Scientist: The target is a DUF1871 family protein from Novosphingobium, possibly just one domain of it, and the binder is a nanobody.

Target: MIQIVLHWAWDPIGVRGIENAADEYDMYAPQVLKLLEADAPTDEIATYLTRVVRDRIELPSNPDRDHDVAAMLRQLYAIDR

Starting binder: QVQLQESGGGLVQAGGSLRLSCKASGITFSDYGFTWYRQAPGKERELVALILPTGWSFTVDSVKGRFTISRDNVQNTVYLEMNNLKPEDTAVYYCNALNLDTREQYWGQGTQVTVSS

Structure prediction before any mutation:
Amino acid sequence: MIQIVLHWAWDPIGVRGIENAADEYDMYAPQVLKLLEADAPTDEIATYLTRVVRDRIELPSNPDRDHDVAAMLRQLYAIDR
Amino acid sequence: QVQLQESGGGLVQAGGSLRLSCKASGITFSDYGFTWYRQAPGKERELVALILPTGWSFTVDSVKGRFTISRDNVQNTVYLEMNNLKPEDTAVYYCNALNLDTREQYWGQGTQVTVSS
Repeated sequence: MIQIVLHWAWDPIGVRGIENAADEYDMYAPQVLKLLEADAPTDEIATYLTRVVRDRIELPSNPDRDHDVAAMLRQLYAIDR
Repeated sequence: QVQLQESGGGLVQAGGSLRLSCKASGITFSDYGFTWYRQAPGKERELVALILPTGWSFTVDSVKGRFTISRDNVQNTVYLEMNNLKPEDTAVYYCNALNLDTREQYWGQGTQVTVSS
């Protein structure tokens, strides 16, 4: 679930649909999971995503996207599968 | 009393279209995110689409370009527009409402979609 959301919904580089880039964001999923397990608020998860874009990926930030993606991750994590 | 009522399911031939509706009552509709899940016989329930209170939406890859989720805050209804339907889309479709602030969560009883070849 987290990896799918990072690839299809978040995708700050724009690699959607490129087969050999499907795992591009998989390395960020463990920290997202830790934040979800800790019941971190949407703003905290969004801040992590924004830091990754700025510091690791080195692209201009999109805080509105990162907030929406964080809210989506929380929504899906809270639903009994 | 909170109620989510799905409708719009039915039998359709492959390539056809349906629009599912999820009518919500007994909640402050604008405070809830809504999600469509589906469950085929013998399979686990799977995510189809989600729409946040802000109107931001997401669909899974298997239905991207064919399904669209939307919400009408005046009619308190969430829609799933389903185009170019395939036999593998056959399932019971469930609507879920969740308020992230209160953690209140509700499910509808589901609507059957059957796609024949």

Where is the site?

Colleague: It is mostly helical, taking in the target's I4, V5, W8 and A9 and much of the stretch from R65 to D80, with D39 and R81 in loops. Numbering runs sequentially along each chain, without an antibody scheme. Every structure and binding outcome here is computed, not measured.

Scientist: The first step mutates the starting binder with F34->W, L52->I, F58->R and L98->V. On the target, F34 grazes Q75, L52 meets D68 and A71, F58 covers W8, A9 and M72, and L98 meets Q75 and A78. Is binding lost?

Colleague: No, it's predicted to be preserved, and the start remains the current lead. W34 makes a backbone hydrogen bond to target Q75 and I52 adds M72, while R58 loses A9 and V98 loses A78. Gains and losses may cancel.

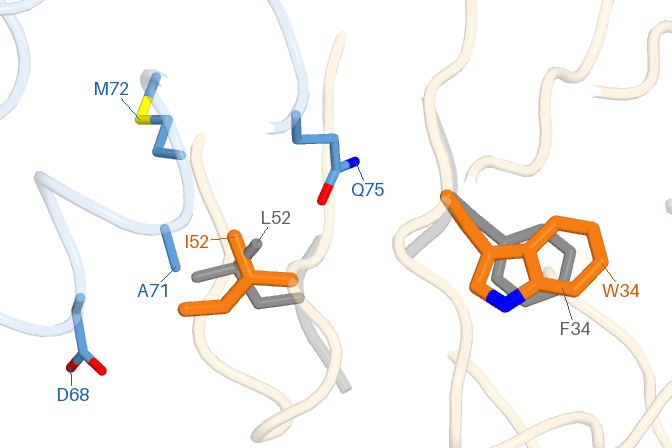
L52->I and F34->W near target D68, A71, M72 and Q75, with old side chains gray, new ones orange and target residues blue. Dashes in these pictures mark polar contacts in a single prediction; some don't hold up in repeat predictions, and the text doesn't count them.

Scientist: Judge L52->V, F58->H and L100->F, where L100 rests against target R74 and Q75. Does binding drop?

Colleague: Yes, it drops sharply in the prediction, with no reliable placement of the binder. A shorter 52, a more polar 58 or a bulkier 100 could each be responsible.

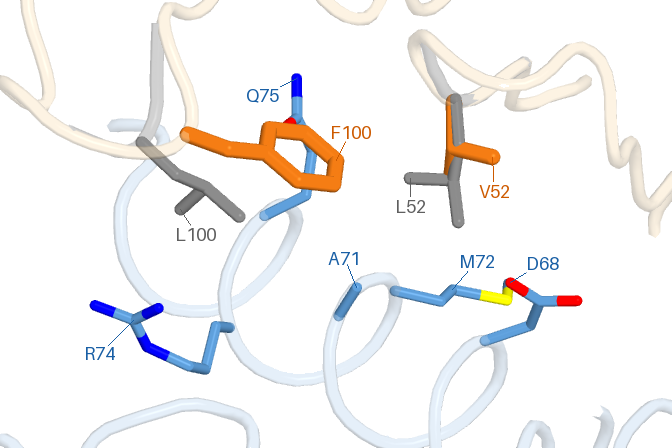
L100->F and L52->V laid onto the earlier pose, near target D68, A71, M72, R74 and Q75.

Scientist: Should I prioritize L52->T, N96->M and L100->Y? The binder's N96 lies against target I79.

Colleague: No, predicted binding falls steeply, and the pose is uncertain. This again pairs a small residue at 52 with a ring at 100, so those suspects remain entangled.

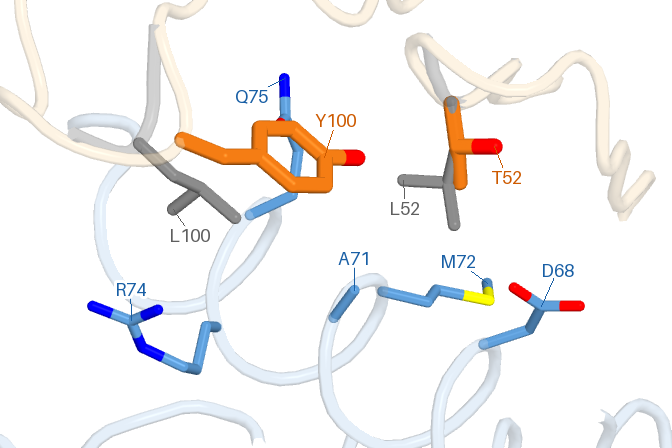
L100->Y and L52->T laid onto the earlier pose, near target D68, A71, M72, R74 and Q75.

Scientist: Rate G33->P, T35->I and L98->Y. G33's backbone hydrogen-bonds to target Q75, T35 touches I79, and L98 meets Q75 and A78.

Colleague: Very harmful, most likely, with no dependable complex modelled. Proline lacks an amide hydrogen and restricts the backbone, which could disturb that bond, though the larger neighbors might also crowd the helix.

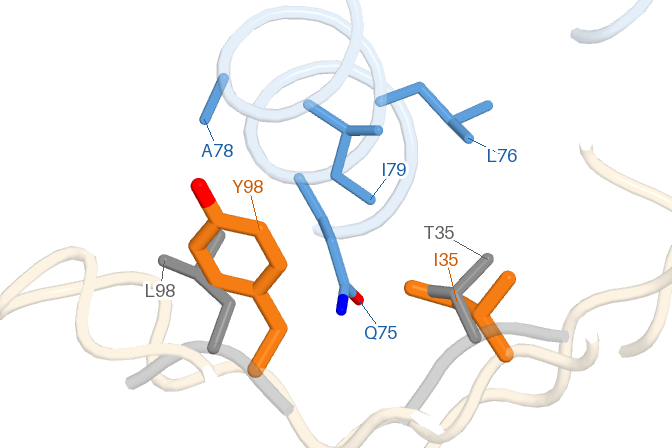
L98->Y and T35->I near target Q75, L76, A78 and I79.

Scientist: G33->A, L98->K and L100->K replace three residues that contact target Q75. Tighter or looser than the current lead?

Colleague: Much looser, by prediction, and without a settled pose. Two lysines near target R74 may be repelled, but the alanine could contribute too.

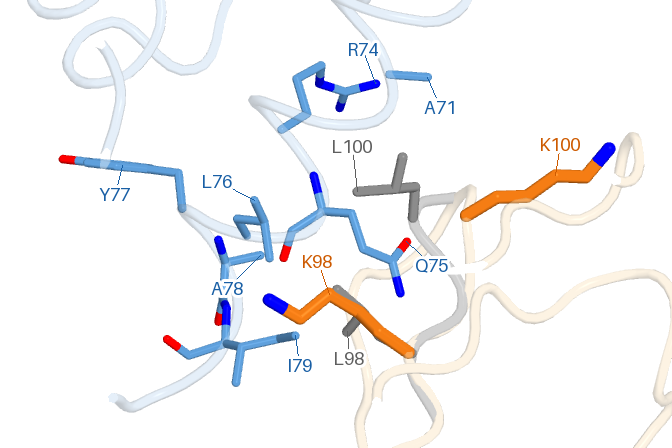
L98->K and L100->K laid onto the earlier pose, near target R74, Q75, A78 and I79.

Scientist: Next come F34->H, W56->R, F58->L and Q105->D. F34 grazes target Q75, W56 covers D68, V69 and M72, F58 covers W8, A9 and M72, and Q105 touches I79. Is binding lost?

Colleague: No, the prediction is a gain, and this becomes the current lead. R56 forms a salt bridge with target D68 and keeps M72, L58 holds W8 and M72, and L52 picks up M72. H34 still only grazes Q75, and D105 has no stable partner. The charge pair may help, but no mutation is isolated.

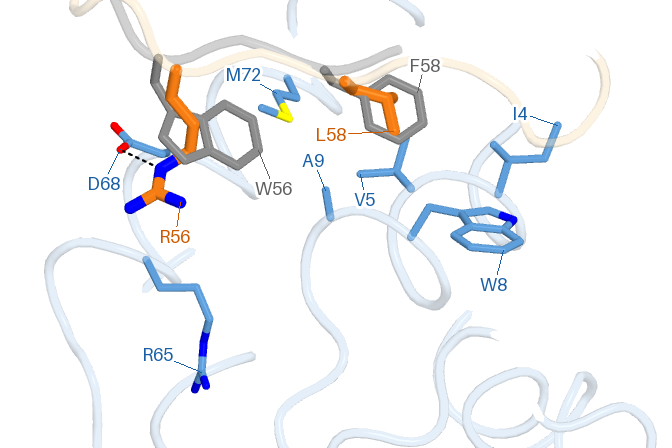
W56->R and F58->L near target W8, A9, D68 and M72.

Scientist: Judge R56->F alone, replacing the arginine that pairs with target D68 and touches M72. Does binding drop?

Colleague: No, predicted binding climbs, so F56 joins the current lead. The ring contacts target A9, D68, V69 and M72, while the binder's T54 now hydrogen-bonds to D68. Covering this largely nonpolar patch seems worth more than the salt bridge, especially with D68 finding another partner.

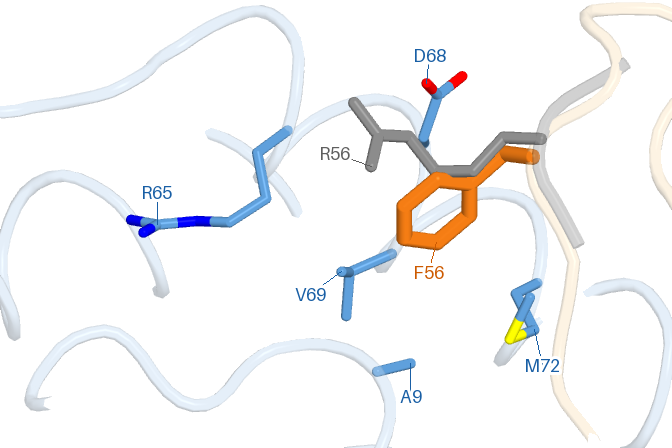
R56->F near target A9, R65, D68, V69 and M72.

Scientist: Should I prioritize L98->G? That leucine now lies against target Q75, A78 and I79.

Colleague: No, predicted binding falls a long way, and no trustworthy pose emerges. Glycine removes the side chain and frees the backbone, and this version of CDR3 apparently cannot compensate.

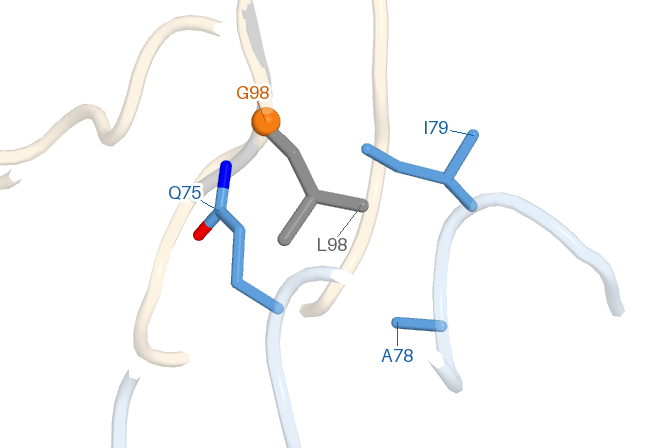
L98->G laid onto the earlier pose, near target Q75, A78 and I79.

Scientist: Rate G33->N, T35->F, S57->G and R103->G. G33 bonds to target Q75, T35 touches I79, S57 brushes M72, and R103 forms a salt bridge with D39 while sitting near R74.

Colleague: Strongly harmful, most likely, with the binder's modelled position left unclear. The D39 partner is removed and two small residues facing the helix grow, and either could matter.

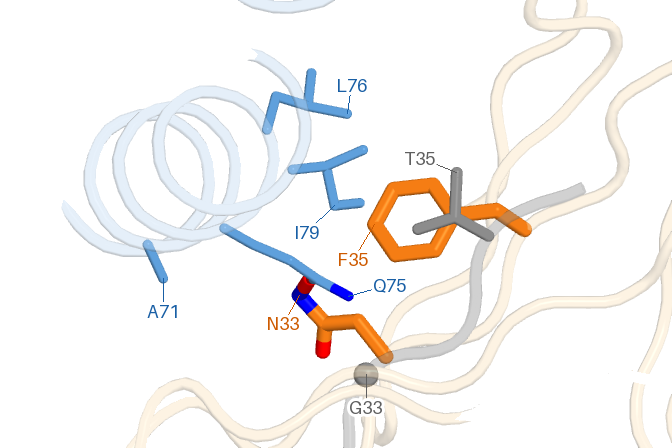
T35->F and G33->N near target A71, Q75, L76 and I79.

Scientist: Consider L52->Q, S57->I and L100->T. L52 meets target D68, A71 and M72, S57 brushes M72, and L100 meets A71, R74 and Q75. Tighter or looser?

Colleague: Far looser, as modelled. Q52 keeps A71 and M72 but leaves D68, and T54's hydrogen bond to D68 disappears. I57 only brushes M72, and T100 hardly reaches R74 and Q75. Losing both leucines plausibly outweighs a new bond from the binder's T35 to Q75.

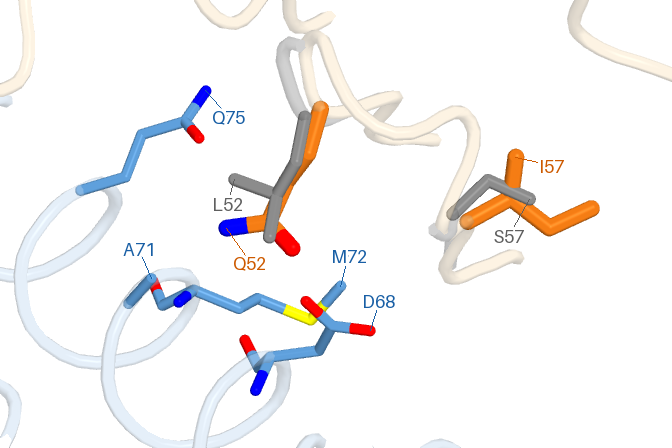
L52->Q and S57->I near target D68, A71, M72 and Q75.

Scientist: Is binding lost with F56->M? The ring spans target A9, D68, V69 and M72.

Colleague: Yes, predicted binding declines. Methionine keeps D68, V69 and M72 but misses A9, and new contacts elsewhere, including a hydrogen bond from the binder's D61 to target W8, don't make up for it. A flexible chain probably fills this patch less well than a flat ring.

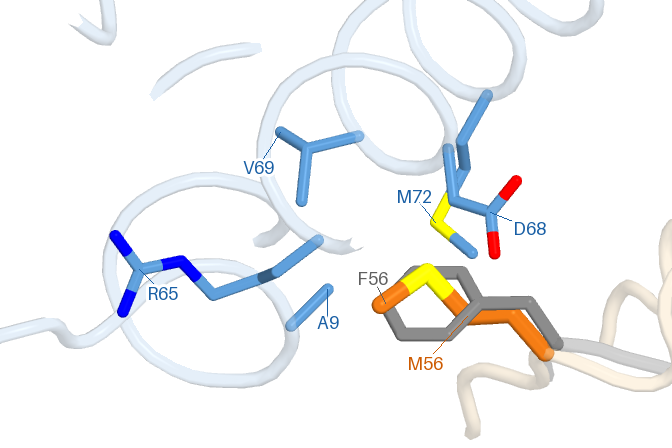
F56->M near target A9, R65, D68, V69 and M72.

Scientist: Judge F56->H, at that same patch. Does binding drop?

Colleague: Yes, it's predicted to drop. Histidine hydrogen-bonds to target D68 but leaves A9, V69 and M72, and the binder's T54 and G33 lose their hydrogen bonds. As with arginine, a polar link to D68 seems a poor trade for nonpolar coverage.

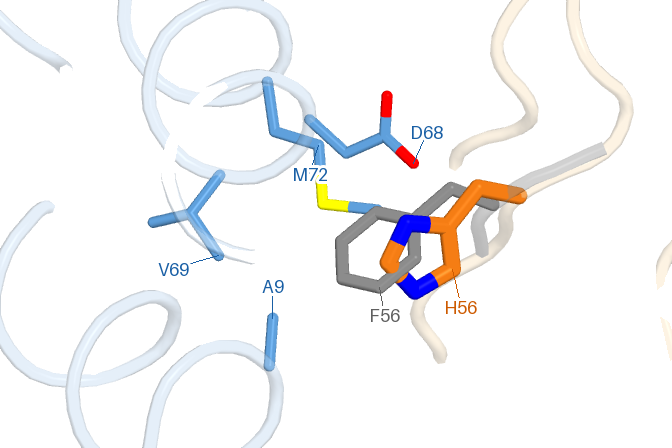
F56->H near target A9, D68, V69 and M72.

Scientist: Should I prioritize F56->R, S57->P and L98->A? F56 covers that patch, S57 brushes target M72, and L98 meets Q75, A78 and I79.

Colleague: No, expected binding falls heavily, with no convincing pose. Arginine has already trailed phenylalanine at 56, proline may distort CDR2, and alanine gives up most of the leucine's reach.

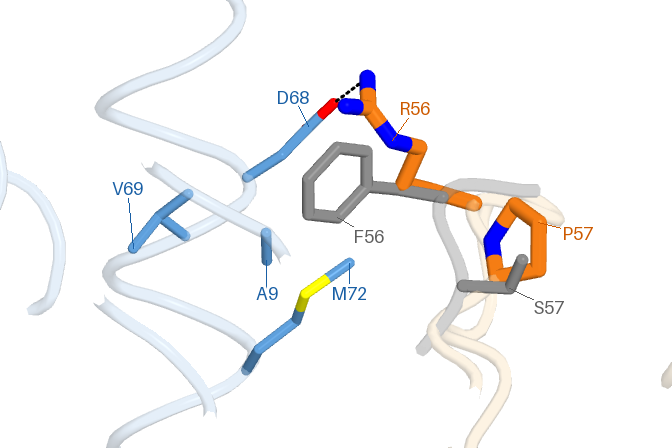
F56->R and S57->P near target A9, D68, V69 and M72.

Scientist: Rate S57->L, L98->G and D105->Q. S57 brushes target M72, L98 meets Q75, A78 and I79, and D105 has no stable contact.

Colleague: Beneficial, most likely, and the prediction makes this the current lead. G98 makes a backbone hydrogen bond to target Q75, and the restored Q105 bonds to A78's backbone and touches I79. L57 still only brushes M72, while F56 adds R65 and L52 retains just D68. Since L98->G alone fares badly, its companions change the picture. Perhaps Q105 secures the stretch that the leucine leaves, though L57 may contribute.

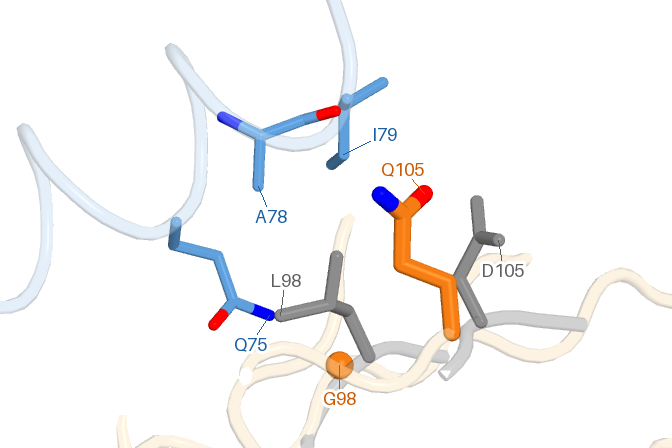
L98->G and D105->Q near target Q75, A78 and I79.

Scientist: Now take L50->W, N96->Y, G98->T and R103->D. L50 covers target M72, Q75 and L76, N96 touches I79, G98 bonds to Q75, and R103 pairs with D39 near R74 and R81. Tighter or looser?

Colleague: The prediction is much looser, with no credible pose. Aspartate might suit the target's arginines but would face D39, and large rings at 50 and 96 may not fit.

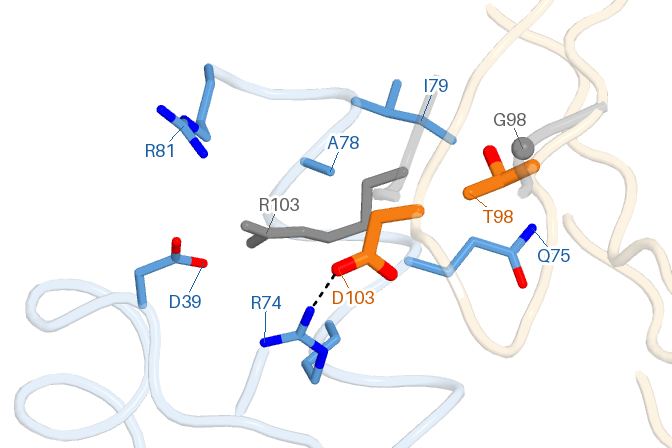
R103->D and G98->T near target D39, R74, Q75, A78, I79 and R81.

Scientist: Is binding lost with L52->F? In the current lead, that leucine touches only target D68.

Colleague: Yes, predicted binding declines severely. F52 reaches A71 and M72 instead, but the binder's T35 loses I79, T54 loses its close fit against D68, and G98 loses its bond to Q75. The ring may shift the binder, with costs far from the mutation.

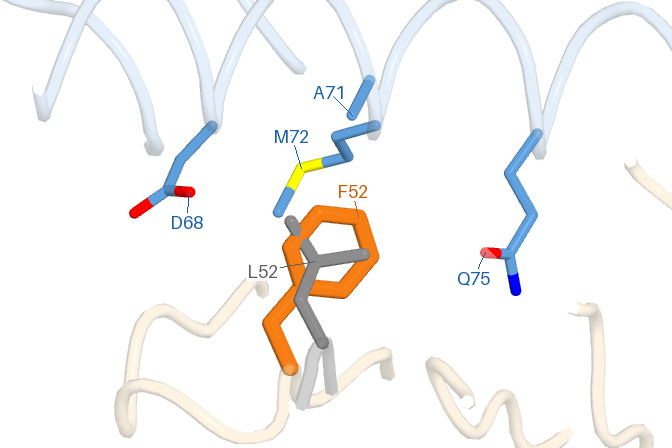
L52->F near target D68, A71, M72 and Q75.

Scientist: Judge L50->Y, L52->R, F56->Y and L100->N. L50 and F56 both meet target M72, L52 touches D68, and L100's backbone bonds to R74. Does binding drop?

Colleague: Yes, drastically in the prediction, leaving the pose unresolved. All four add polar groups, which may be costly to bury against the helix.

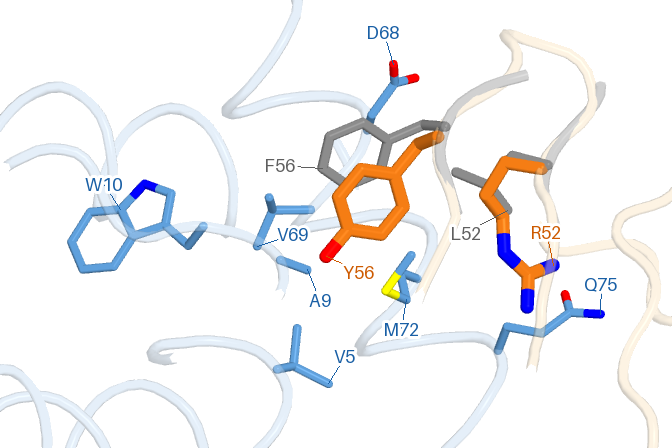
F56->Y and L52->R laid onto the earlier pose, near target A9, D68, V69, M72 and Q75.

Scientist: Should I prioritize T35->S, L50->D, L58->V and D101->N? T35 touches target I79, L50 covers M72, Q75 and L76, L58 meets I4 and M72, and D101 skims R74.

Colleague: No, computed binding falls markedly, and the binder finds no clear position. Burying aspartate against M72 and L76 is a plausible cause, though 35 and 58 also shrink.

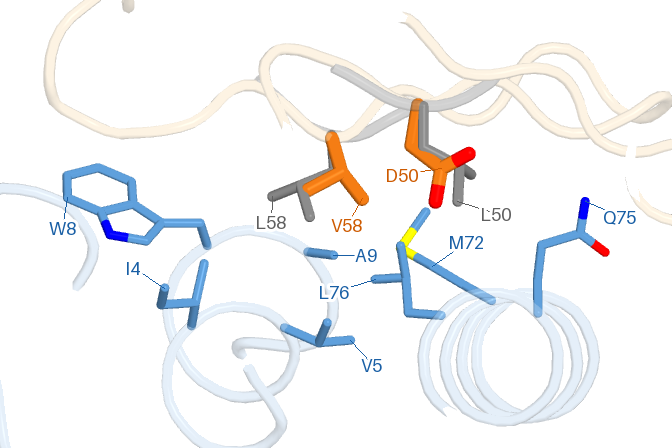
L58->V and L50->D laid onto the earlier pose, near target I4, W8, M72, Q75 and L76.

Scientist: Rate T35->H, F56->Y and L100->M. T35 touches target I79, F56 spans A9, R65, D68, V69 and M72, and L100's backbone bonds to R74.

Colleague: Very harmful, most likely, with no reliable complex predicted. Histidine may crowd I79, or the tyrosine hydroxyl may lack room, but neither is tested alone.

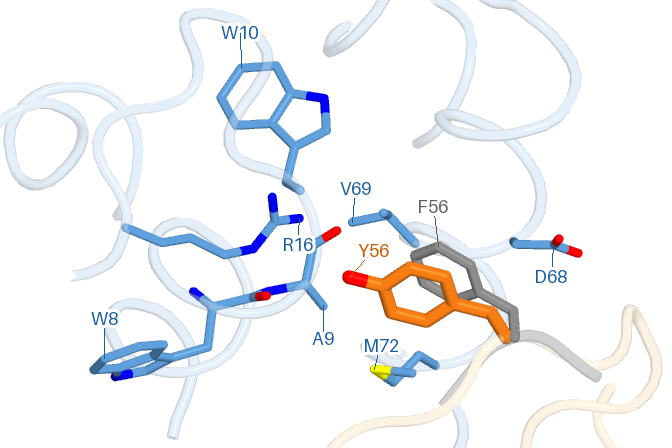
F56->Y laid onto the earlier pose, near target A9, D68, V69 and M72.

Scientist: Which design comes out best overall?

Colleague: The one from step fourteen, carrying F34->H, W56->F, S57->L, F58->L and L98->G, with Q105 restored. It is predicted to bind far better than the start, with moderate confidence in the interface.

Final binder: QVQLQESGGGLVQAGGSLRLSCKASGITFSDYGHTWYRQAPGKERELVALILPTGFLLTVDSVKGRFTISRDNVQNTVYLEMNNLKPEDTAVYYCNAGNLDTREQYWGQGTQVTVSS

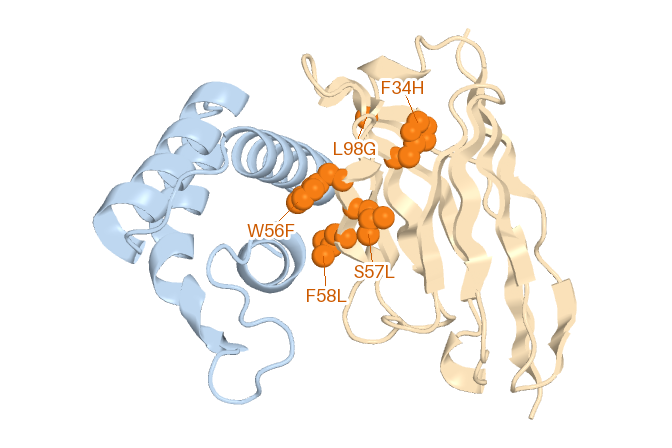
The final complex, with the target pale blue, the binder pale orange and side chains that differ from the start as orange spheres.

Scientist: What does this target want from a binder?

Colleague: The predictions favor nonpolar coverage around target M72. The clearest preference is phenylalanine at binder position 56, ahead of arginine, methionine and histidine. Leucines at 50 and 58 extend that coverage to target L76 and I4, while L52 and T54 meet D68. The binder's T35, Y37, N96, Q105 and W107 surround target I79.

Polar contacts complete the interface: the backbones of binder G33 and G98 bond to target Q75, L100's backbone bonds to R74, and R103 pairs with D39. Glycine at 98 is favored only in the company of L57 and Q105.

The predictions argue against phenylalanine at 52 and against trading the ring at 56 for a polar link to D68. Bulk at 35, bulk or charge at 50, and replacing G33, L100 or R103 also look risky, though that evidence comes only from combined mutations.